User: How does a binder grip a site made mostly of loops, where greasy side chains lie among acids, histidines and exposed backbone? The target is a blue (type 1) copper domain-containing protein from Halomicrobium zhouii, and the binder is a nanobody.

Target: MAGCGGGGSSEPQGEVTAEVTLTEDEAFDPLRVHVAEGEAVRWINETGERRTVRANTEVDGSNEWELDLAIEAGETGAHTFQSSGVYSYHDAQDTHFLMCGAVAVGDTSEDDVGSLPCE

Starting nanobody: QVQLVESGGGLVQAGGSLRLSCAASGSISNIWSRGWYRQAPGKQRELVAAIMRNGFLIYADSVKGRFTISRDNAKNTVYLQMNSLKPGDTAVYYCNLGEKVGSKIVDYWGQGTQVTVSS

In silico complex, binder last:
Amino acid sequence: MAGCGGGGSSEPQGEVTAEVTLTEDEAFDPLRVHVAEGEAVRWINETGERRTVRANTEVDGSNEWELDLAIEAGETGAHTFQSSGVYSYHDAQDTHFLMCGAVAVGDTSEDDVGSLPCE
Amino acid sequence: QVQLVESGGGLVQAGGSLRLSCAASGSISNIWSRGWYRQAPGKQRELVAAIMRNGFLIYADSVKGRFTISRDNAKNTVYLQMNSLKPGDTAVYYCNLGEKVGSKIVDYWGQGTQVTVSS
Repeated sequence: MAGCGGGGSSEPQGEVTAEVTLTEDEAFDPLRVHVAEGEAVRWINETGERRTVRANTEVDGSNEWELDLAIEAGETGAHTFQSSGVYSYHDAQDTHFLMCGAVAVGDTSEDDVGSLPCE
Repeated sequence: QVQLVESGGGLVQAGGSLRLSCAASGSISNIWSRGWYRQAPGKQRELVAAIMRNGFLIYADSVKGRFTISRDNAKNTVYLQMNSLKPGDTAVYYCNLGEKVGSKIVDYWGQGTQVTVSS
């Protein structure tokens, strides 16, 4: 059976244009990345355990957003960003903000992110 | 050996103000964070406010706009100015210092000071 509309019936997903590694030293590397509106970031969990990338709206200048992306050891996860702005996040199990990062989207540059609590 | 000495707690009417102080002494080489936590009877200890090494400020949602954390590096002291106090702010307040040792945080705690807000 020809599934002519099959690929077109799925909700669009953005192209991954940036990657961030969760390192064994408990860091997001690189700390800041940029994507265009409609593009995605991929997180690669190189730690030995399950980690969760969680939106951190407590950072001044960050857009309000929600993310709670659980990534098993050795796996990846992705999120597509629709609107320009800064989107900050942290590792959900980190209660001291040792492990954080940010995505600059669209007209916002990495330099516009400013200070992060983990620096 | 790090010692944290708290002061400024007490009994206050709702709508009033208190200022907590926490002086740190002893040998500590890599301060990651200074902050305040509180614990009400029957509840878990929760973060109230923190200053990160890079100066980034963190506040719990329940105290934003009412509490201000600040520091005086010359005196190695952090302060918590508590305005517009509510009965729900009643708790033991603990001074905290986080020392970064490798990729981990070692927490030091003060003895706690009681803040009681009467209606």

Advisor: It has to cover the nonpolar surface while offering partners to the polar groups it buries. All structures and outcomes here are computed predictions, not measurements. Numbering is sequential along each chain, with no antibody scheme.

At the start, W32 in CDR1 hydrogen-bonds to the backbone of target H96 and lies against target L98 and C118. In CDR2, M52, F56 and I58 between them cover target V59, F97 and P117, while CDR3 meets target H96 and L98. Each variant is compared with the incumbent, the best design so far.

User: What does R53→N/N54→S/D107→S do to the interaction?

Advisor: It is predicted to loosen it. In the incumbent, R53 grazes target E119, N54 hydrogen-bonds to the backbone of target L116, and CDR3's D107 bonds to target H96. The serines may be too short to keep those bonds, but the variant has no reliable pose to check.

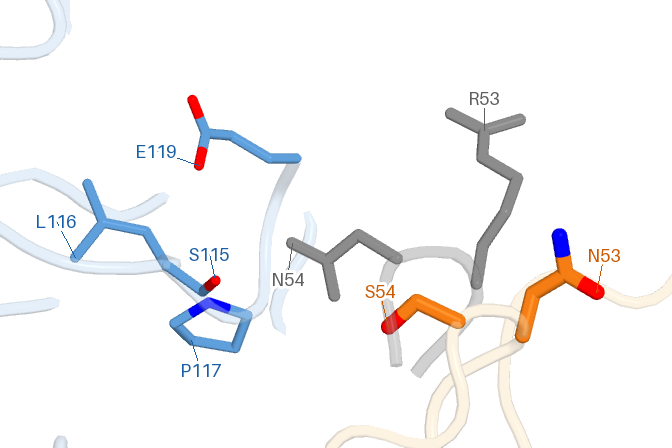
N54→S and R53→N near target L116, P117 and E119, with old side chains gray, new ones orange and target residues blue. Only one of the repeated predictions is pictured each time, with dashes for its possible hydrogen bonds; the text goes by what most predictions agree on, which may be fewer bonds.

User: Is F56→W/I58→L a stronger or weaker binder than the incumbent?

Advisor: Neither, it is predicted to be about on par. W56 keeps the phenylalanine's contacts with target V59 and P117 and adds target E58 and F97. L58 stays against target F97 and also reaches target E58. These hydrophobic replacements seem tolerated, but the extra contact brings no clear gain, so the starting design stays.

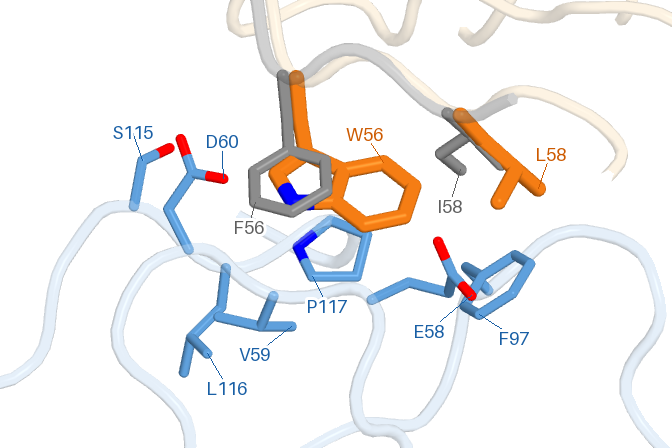
F56→W and I58→L beside target E58, V59, F97 and P117.

User: True or false: F56→S/I58→D/S103→R makes a weaker binder.

Advisor: True, predicted binding is weaker. F56 and I58 cover target V59, P117 and F97, while CDR3's S103 only brushes target L98. The variant cannot be placed with confidence, though trading nonpolar cover for a small alcohol and an acid is a plausible cost.

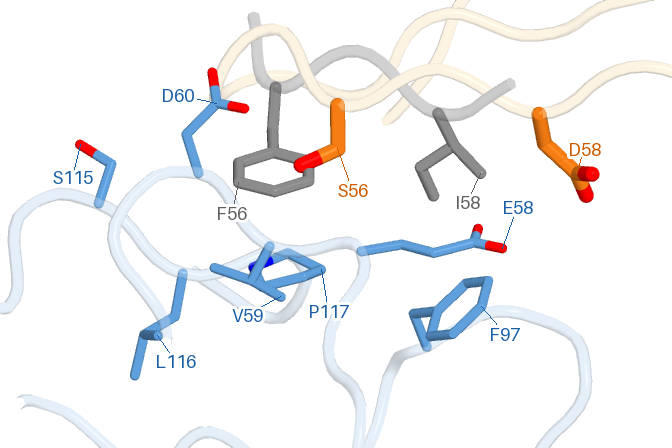
F56→S and I58→D beside target V59, F97 and P117.

User: Following F56→D/S103→N/D107→Y, how does binding compare?

Advisor: It is expected to be worse. The ring against target V59 and P117 goes, as does the aspartate bonded to target H96. Either loss could matter more than the change at peripheral S103, but the new contacts are uncertain.

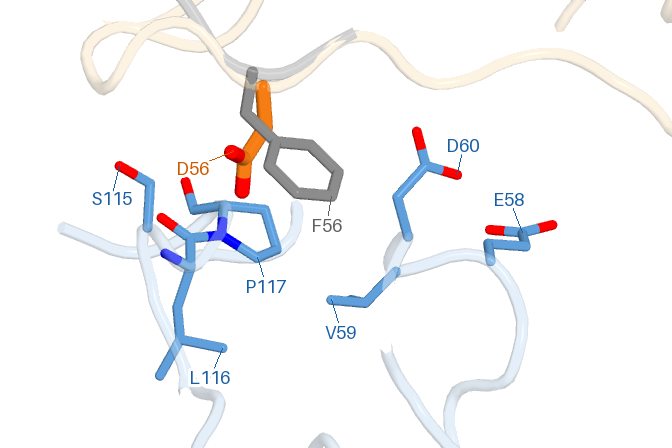
F56→D near target V59 and P117, with the variant laid onto the earlier design's pose.

User: Would S33→D/L57→T hurt the binder's grip?

Advisor: No, it is predicted to improve it. S33 in CDR1 has no steady partner, whereas D33 rests against target H96 and hydrogen-bonds to it. A carboxylate is a good acceptor for a histidine NH. Binder position 57 makes no steady contact before or after, so D33 is the likelier contributor, although the two are not separated. N54 also settles against target E119. Both mutations carry forward in the new incumbent.

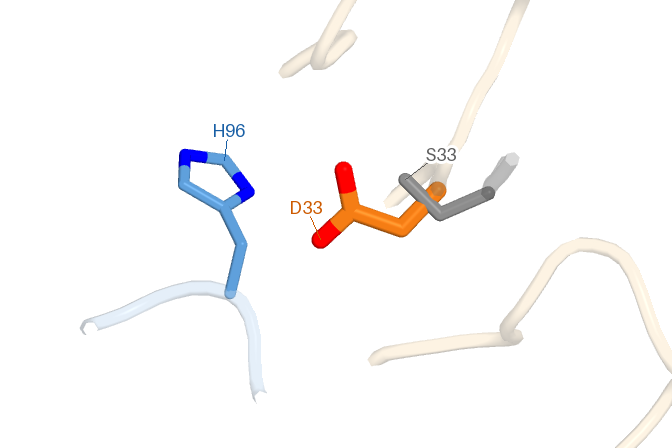
S33→D beside target H96.

User: What happens to binding with D33→S/K100→R?

Advisor: It deteriorates sharply in the prediction. Back as serine, residue 33 loses its hydrogen bond and hardly reaches target H96. In CDR3, R100 lies against target L98 as the lysine does, which points to the missing aspartate as the probable cause.

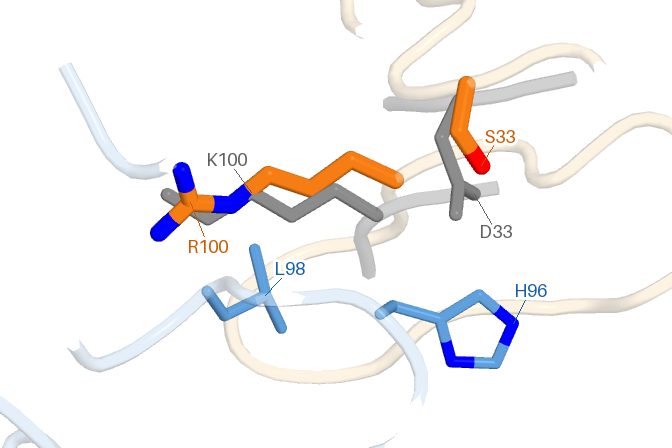
D33→S and K100→R with target H96 and L98.

User: What does N54→A/F56→Y/I105→L do to the interaction?

Advisor: It loosens the modelled interaction greatly. A54 loses the bond to the backbone of target L116 and most contact with target E119. Y56 keeps target S115, L116 and P117 but leaves V59, while CDR3's L105 still meets target H96 and L98. These small losses may add up, but none clearly explains so large a drop.

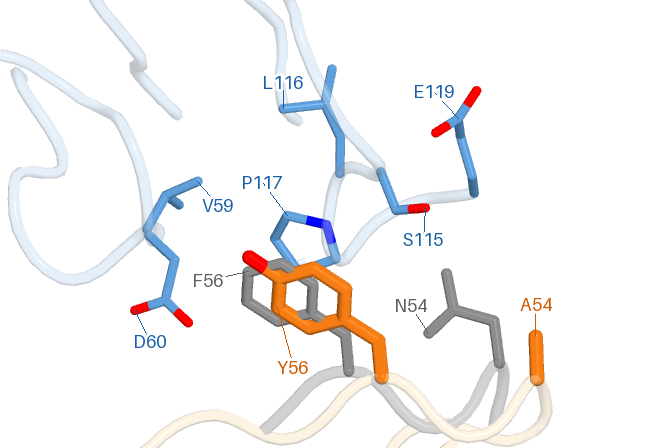
F56→Y and N54→A near target V59, L116, P117 and E119.

User: Is D33→L/N54→Y/D107→A stronger or weaker than the incumbent?

Advisor: Much weaker, by prediction. Both aspartates that bond to target H96 become side chains unable to hydrogen-bond, and a bulky ring replaces N54 beside target L116 and E119. No dependable pose emerges, so blaming the histidine's lost partners is an inference.

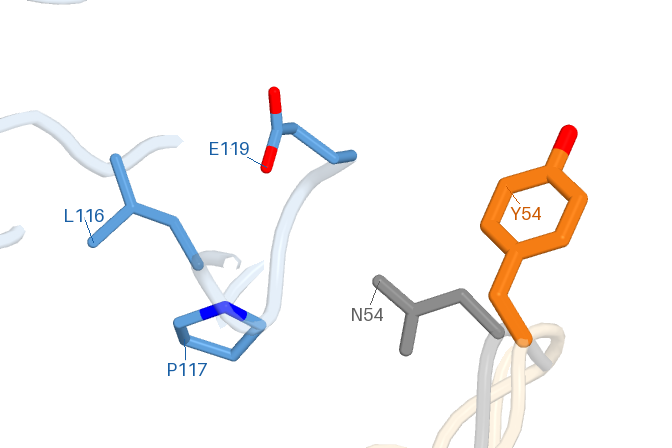
N54→Y near target L116, P117 and E119, with the variant laid onto the earlier design's pose.

User: True or false: W32→Y/Y59→L/D107→L weakens binding.

Advisor: True, and the predicted loss is large. Tyrosine may be unable to match the way W32 both bonds to the backbone of target H96 and covers target L98 and C118. Leucine cannot replace the D107 hydrogen bond, while CDR2's Y59 only skims target E58. Where the new side chains sit is unresolved.

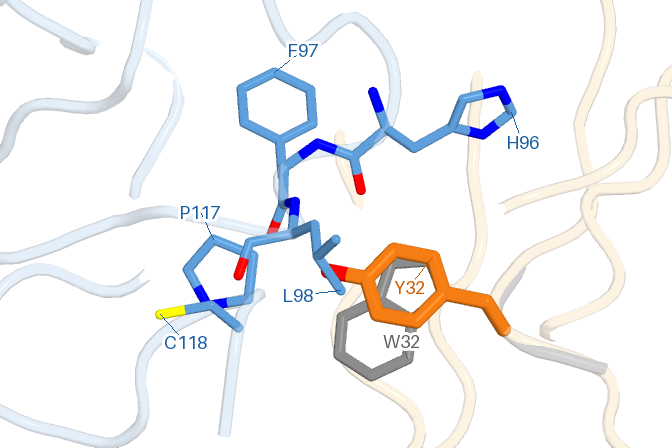
W32→Y near target H96, L98 and C118, with the variant laid onto the earlier design's pose.

User: Following N54→D/F56→A, how does the binder compare?

Advisor: It is predicted to bind far worse, and its placement is uncertain. Alanine probably cannot span the patch F56 covers, target V59 and S115 through P117. D54 gives up the amide that bonds to target L116 and might also repel target E119.

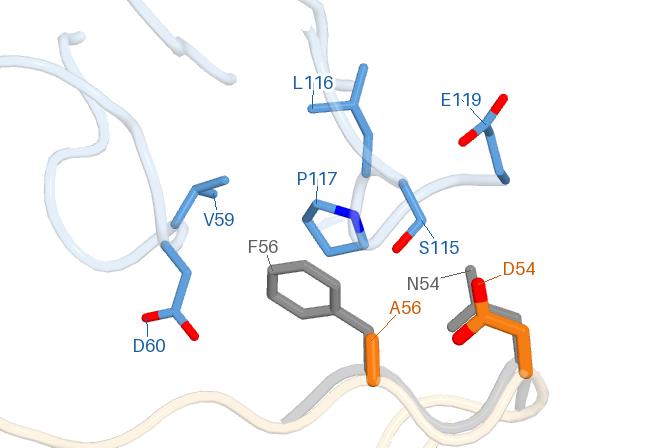
F56→A and N54→D near target V59, L116, P117 and E119, with the variant laid onto the earlier design's pose.

User: Would M52→N/I58→R/E99→D hurt the grip?

Advisor: No, the computed grip improves. M52 simply leans on target P117, whereas N52 hydrogen-bonds to that residue's backbone and lies against target F97. R58 keeps the isoleucine's contact with target F97 and adds hydrogen bonds to target H90 and the D94 backbone. Arginine plausibly suits this spot because its stem can cover a ring while its tip reaches polar groups. CDR3's residue 99 has no steady contact either way.

Binder D33 and A50 also gain contact with target F97, and W32 with target H96, while N54 lets go of target L116 and E119. All three mutations pass into the new incumbent, and none can claim the gain alone.

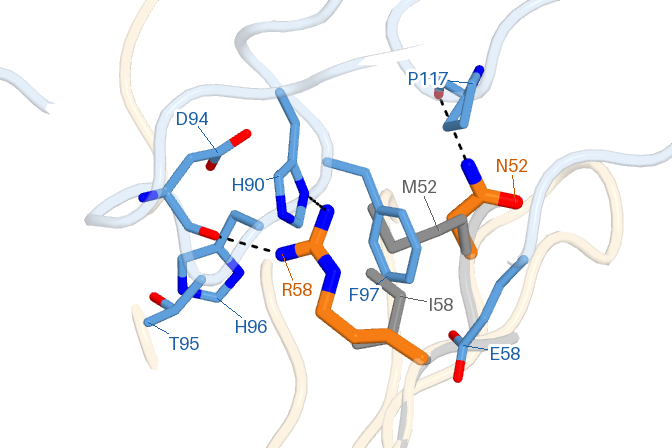
I58→R and M52→N with target H90, D94, F97 and P117, the old binder laid onto the new pose.

User: What happens with N52→E/F56→W/N96→L?

Advisor: Predicted binding falls steeply. E52 loses the backbone bond to target P117, perhaps because a carboxylate cannot donate to a carbonyl. W56 shifts from target S115 and L116 toward E58 and V59, and binder residue 96, in CDR3, stays marginal. D33 and A50 also leave target F97. Since W56 is tolerated in an earlier variant, glutamate is the stronger suspect.

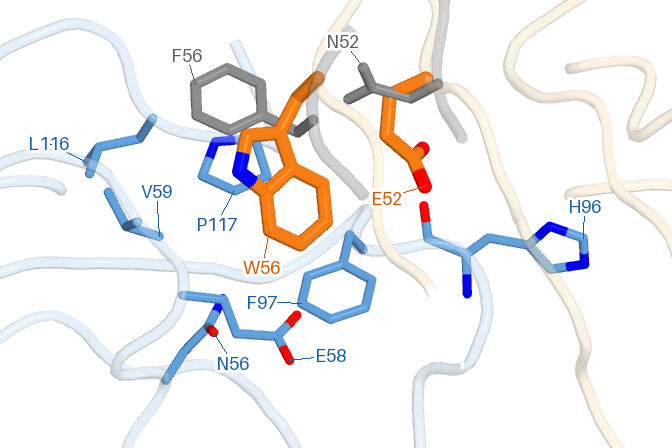
F56→W and N52→E near target V59, H96, F97 and P117.

User: What does D33→N/T57→S/Y59→F do to the interaction?

Advisor: It is predicted to loosen it greatly. N33 still touches target F97 but no longer bonds to or rests on target H96. Binder positions 57 and 59 are at most on the fringe before and after. Asparagine is nearly the size of aspartate, which suggests that the charge at 33 matters.

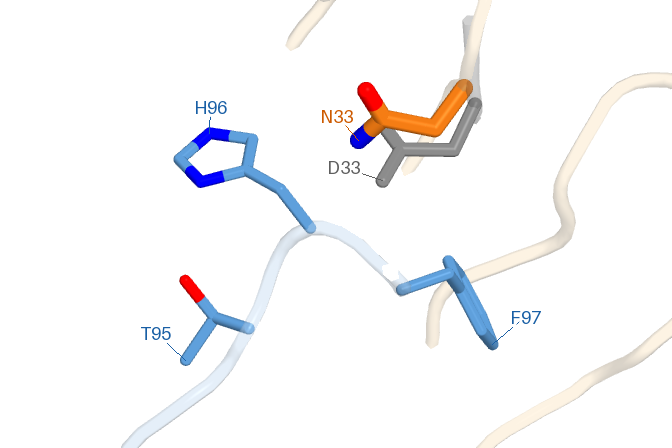
D33→N beside target T95, H96 and F97.

User: Is N52→S/R53→Q/R58→Q stronger or weaker?

Advisor: Neither, it is modelled as roughly equal. S52 keeps target F97 but loses the bond to target P117, and Q53 drops the arginine's bond to the backbone of target E119. Q58 stays on target F97, exchanging bonds to target H90 and D94 for one to the T95 backbone. Binder Y37 and L47 also engage target T95, which may compensate. The incumbent stays.

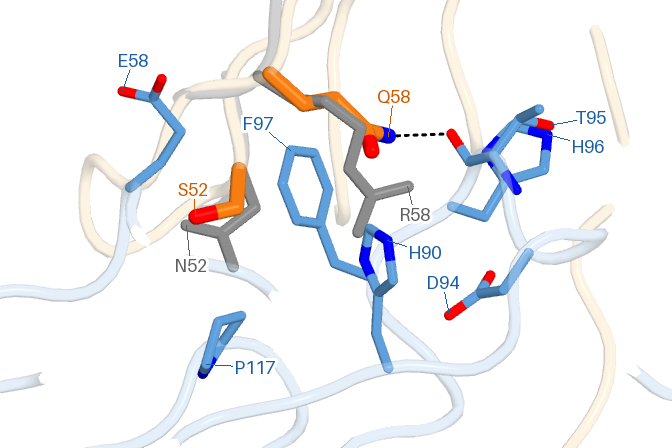
R58→Q and N52→S with target H90, D94, T95, F97 and P117.

User: True or false: D33→S/N52→M/R58→I makes a weaker binder.

Advisor: True, far weaker in the prediction. Restoring these starting residues removes their hydrogen bonds to target H96, P117, H90 and D94, and framework K64 loses a salt bridge to target E58. M52 and I58 still touch target P117 and F97 respectively, but greasy contact apparently does not make up the difference.

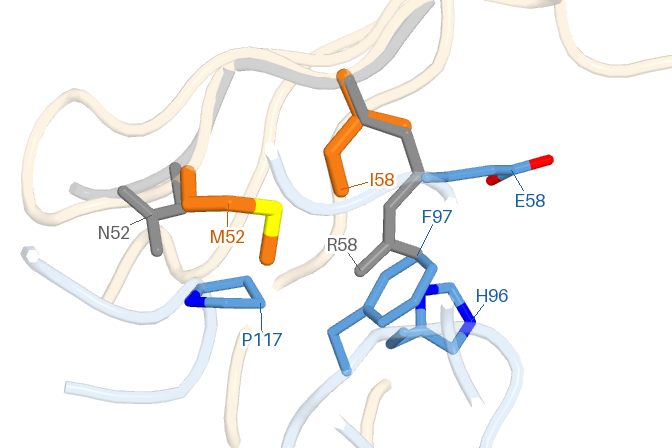
R58→I and N52→M near target F97 and P117, the old binder laid onto the new pose.

User: Following I51→F/N52→F/F56→L, how does binding compare?

Advisor: It is expected to be much worse. F52 touches target F97 and P117 but cannot make the asparagine's hydrogen bond. L56 keeps target S115 through P117 and loses F97, and F51 has no steady contact where isoleucine grazes that ring. D33 and A50 lose the ring too, so added bulk in CDR2 may disturb the fit around it.

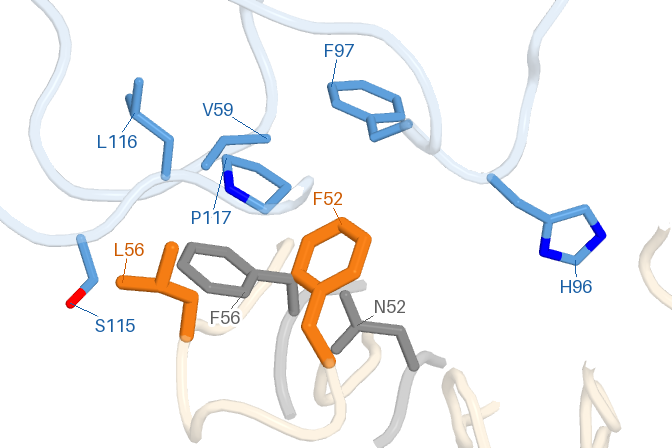
F56→L and N52→F near target F97, S115, L116 and P117.

User: Would I51→L/N52→M hurt the grip?

Advisor: Yes, severely, according to the prediction. M52 touches target P117 without bonding to it and leaves target F97, as do D33 and A50. L51 makes no steady contact. New bonds from N54 and R58, including the arginine's salt bridge to target E58, do not rescue it. A small polar residue seems to fit position 52 better, though L51 may share the blame.

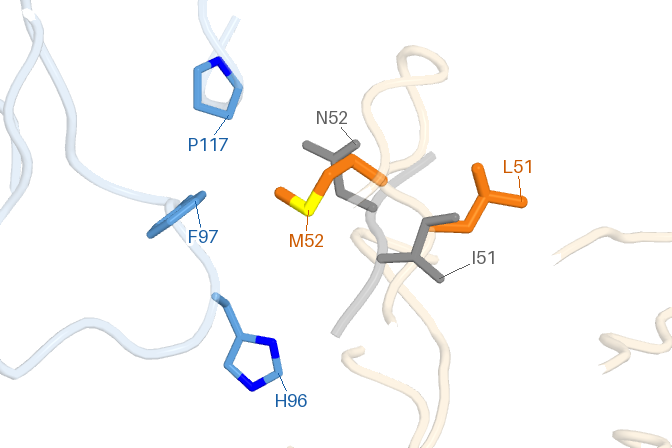
N52→M and I51→L near target H96, F97 and P117.

User: What happens with W32→E/R58→Q?

Advisor: Computed binding deteriorates greatly. E32 only brushes target H96 and F97, giving up the tryptophan's backbone bond and its cover of target H96, L98 and C118. Q58 retains just its contact with target F97. Because Q58 also appears in a variant that holds level, losing the indole is probably the larger cost.

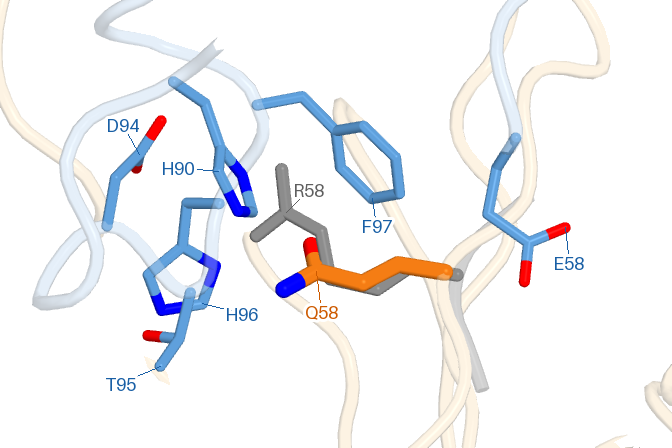
R58→Q beside target H90, D94 and F97.

User: Which design is best overall, and what does this target want?

Advisor: The best carries S33→D/M52→N/L57→T/I58→R/E99→D. It is predicted to bind far better than the start, with moderate confidence in its interface.

Final nanobody: QVQLVESGGGLVQAGGSLRLSCAASGSISNIWDRGWYRQAPGKQRELVAAINRNGFTRYADSVKGRFTISRDNAKNTVYLQMNSLKPGDTAVYYCNLGDKVGSKIVDYWGQGTQVTVSS

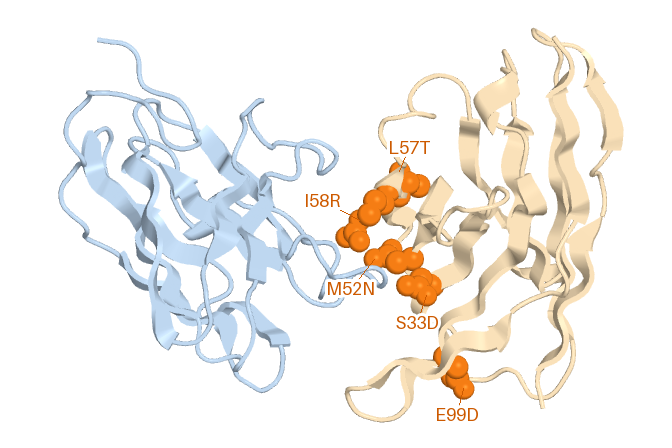
The whole final complex, target pale blue and binder pale orange, with side chains that differ from the start as orange spheres.

The predictions favor surrounding target H96 and F97, although the mutations come in groups and each position's role is inferred. For target H96, that means tryptophan at binder position 32 and aspartates at 33 and 107, with I105 helping to cover target L98. For target F97 and P117, it means a small polar residue at 52, asparagine or serine, and a large aromatic at 56, phenylalanine being the best supported. At 58 they favor a long side chain with a polar tip, arginine or possibly glutamine.

They disfavor variants that remove either aspartate or W32, put bulk or an acid at 52, or shrink F56. Extra contacts alone do not ensure better predicted binding: the favored designs pair nonpolar cover with hydrogen bonds to the target's histidines and loop backbone.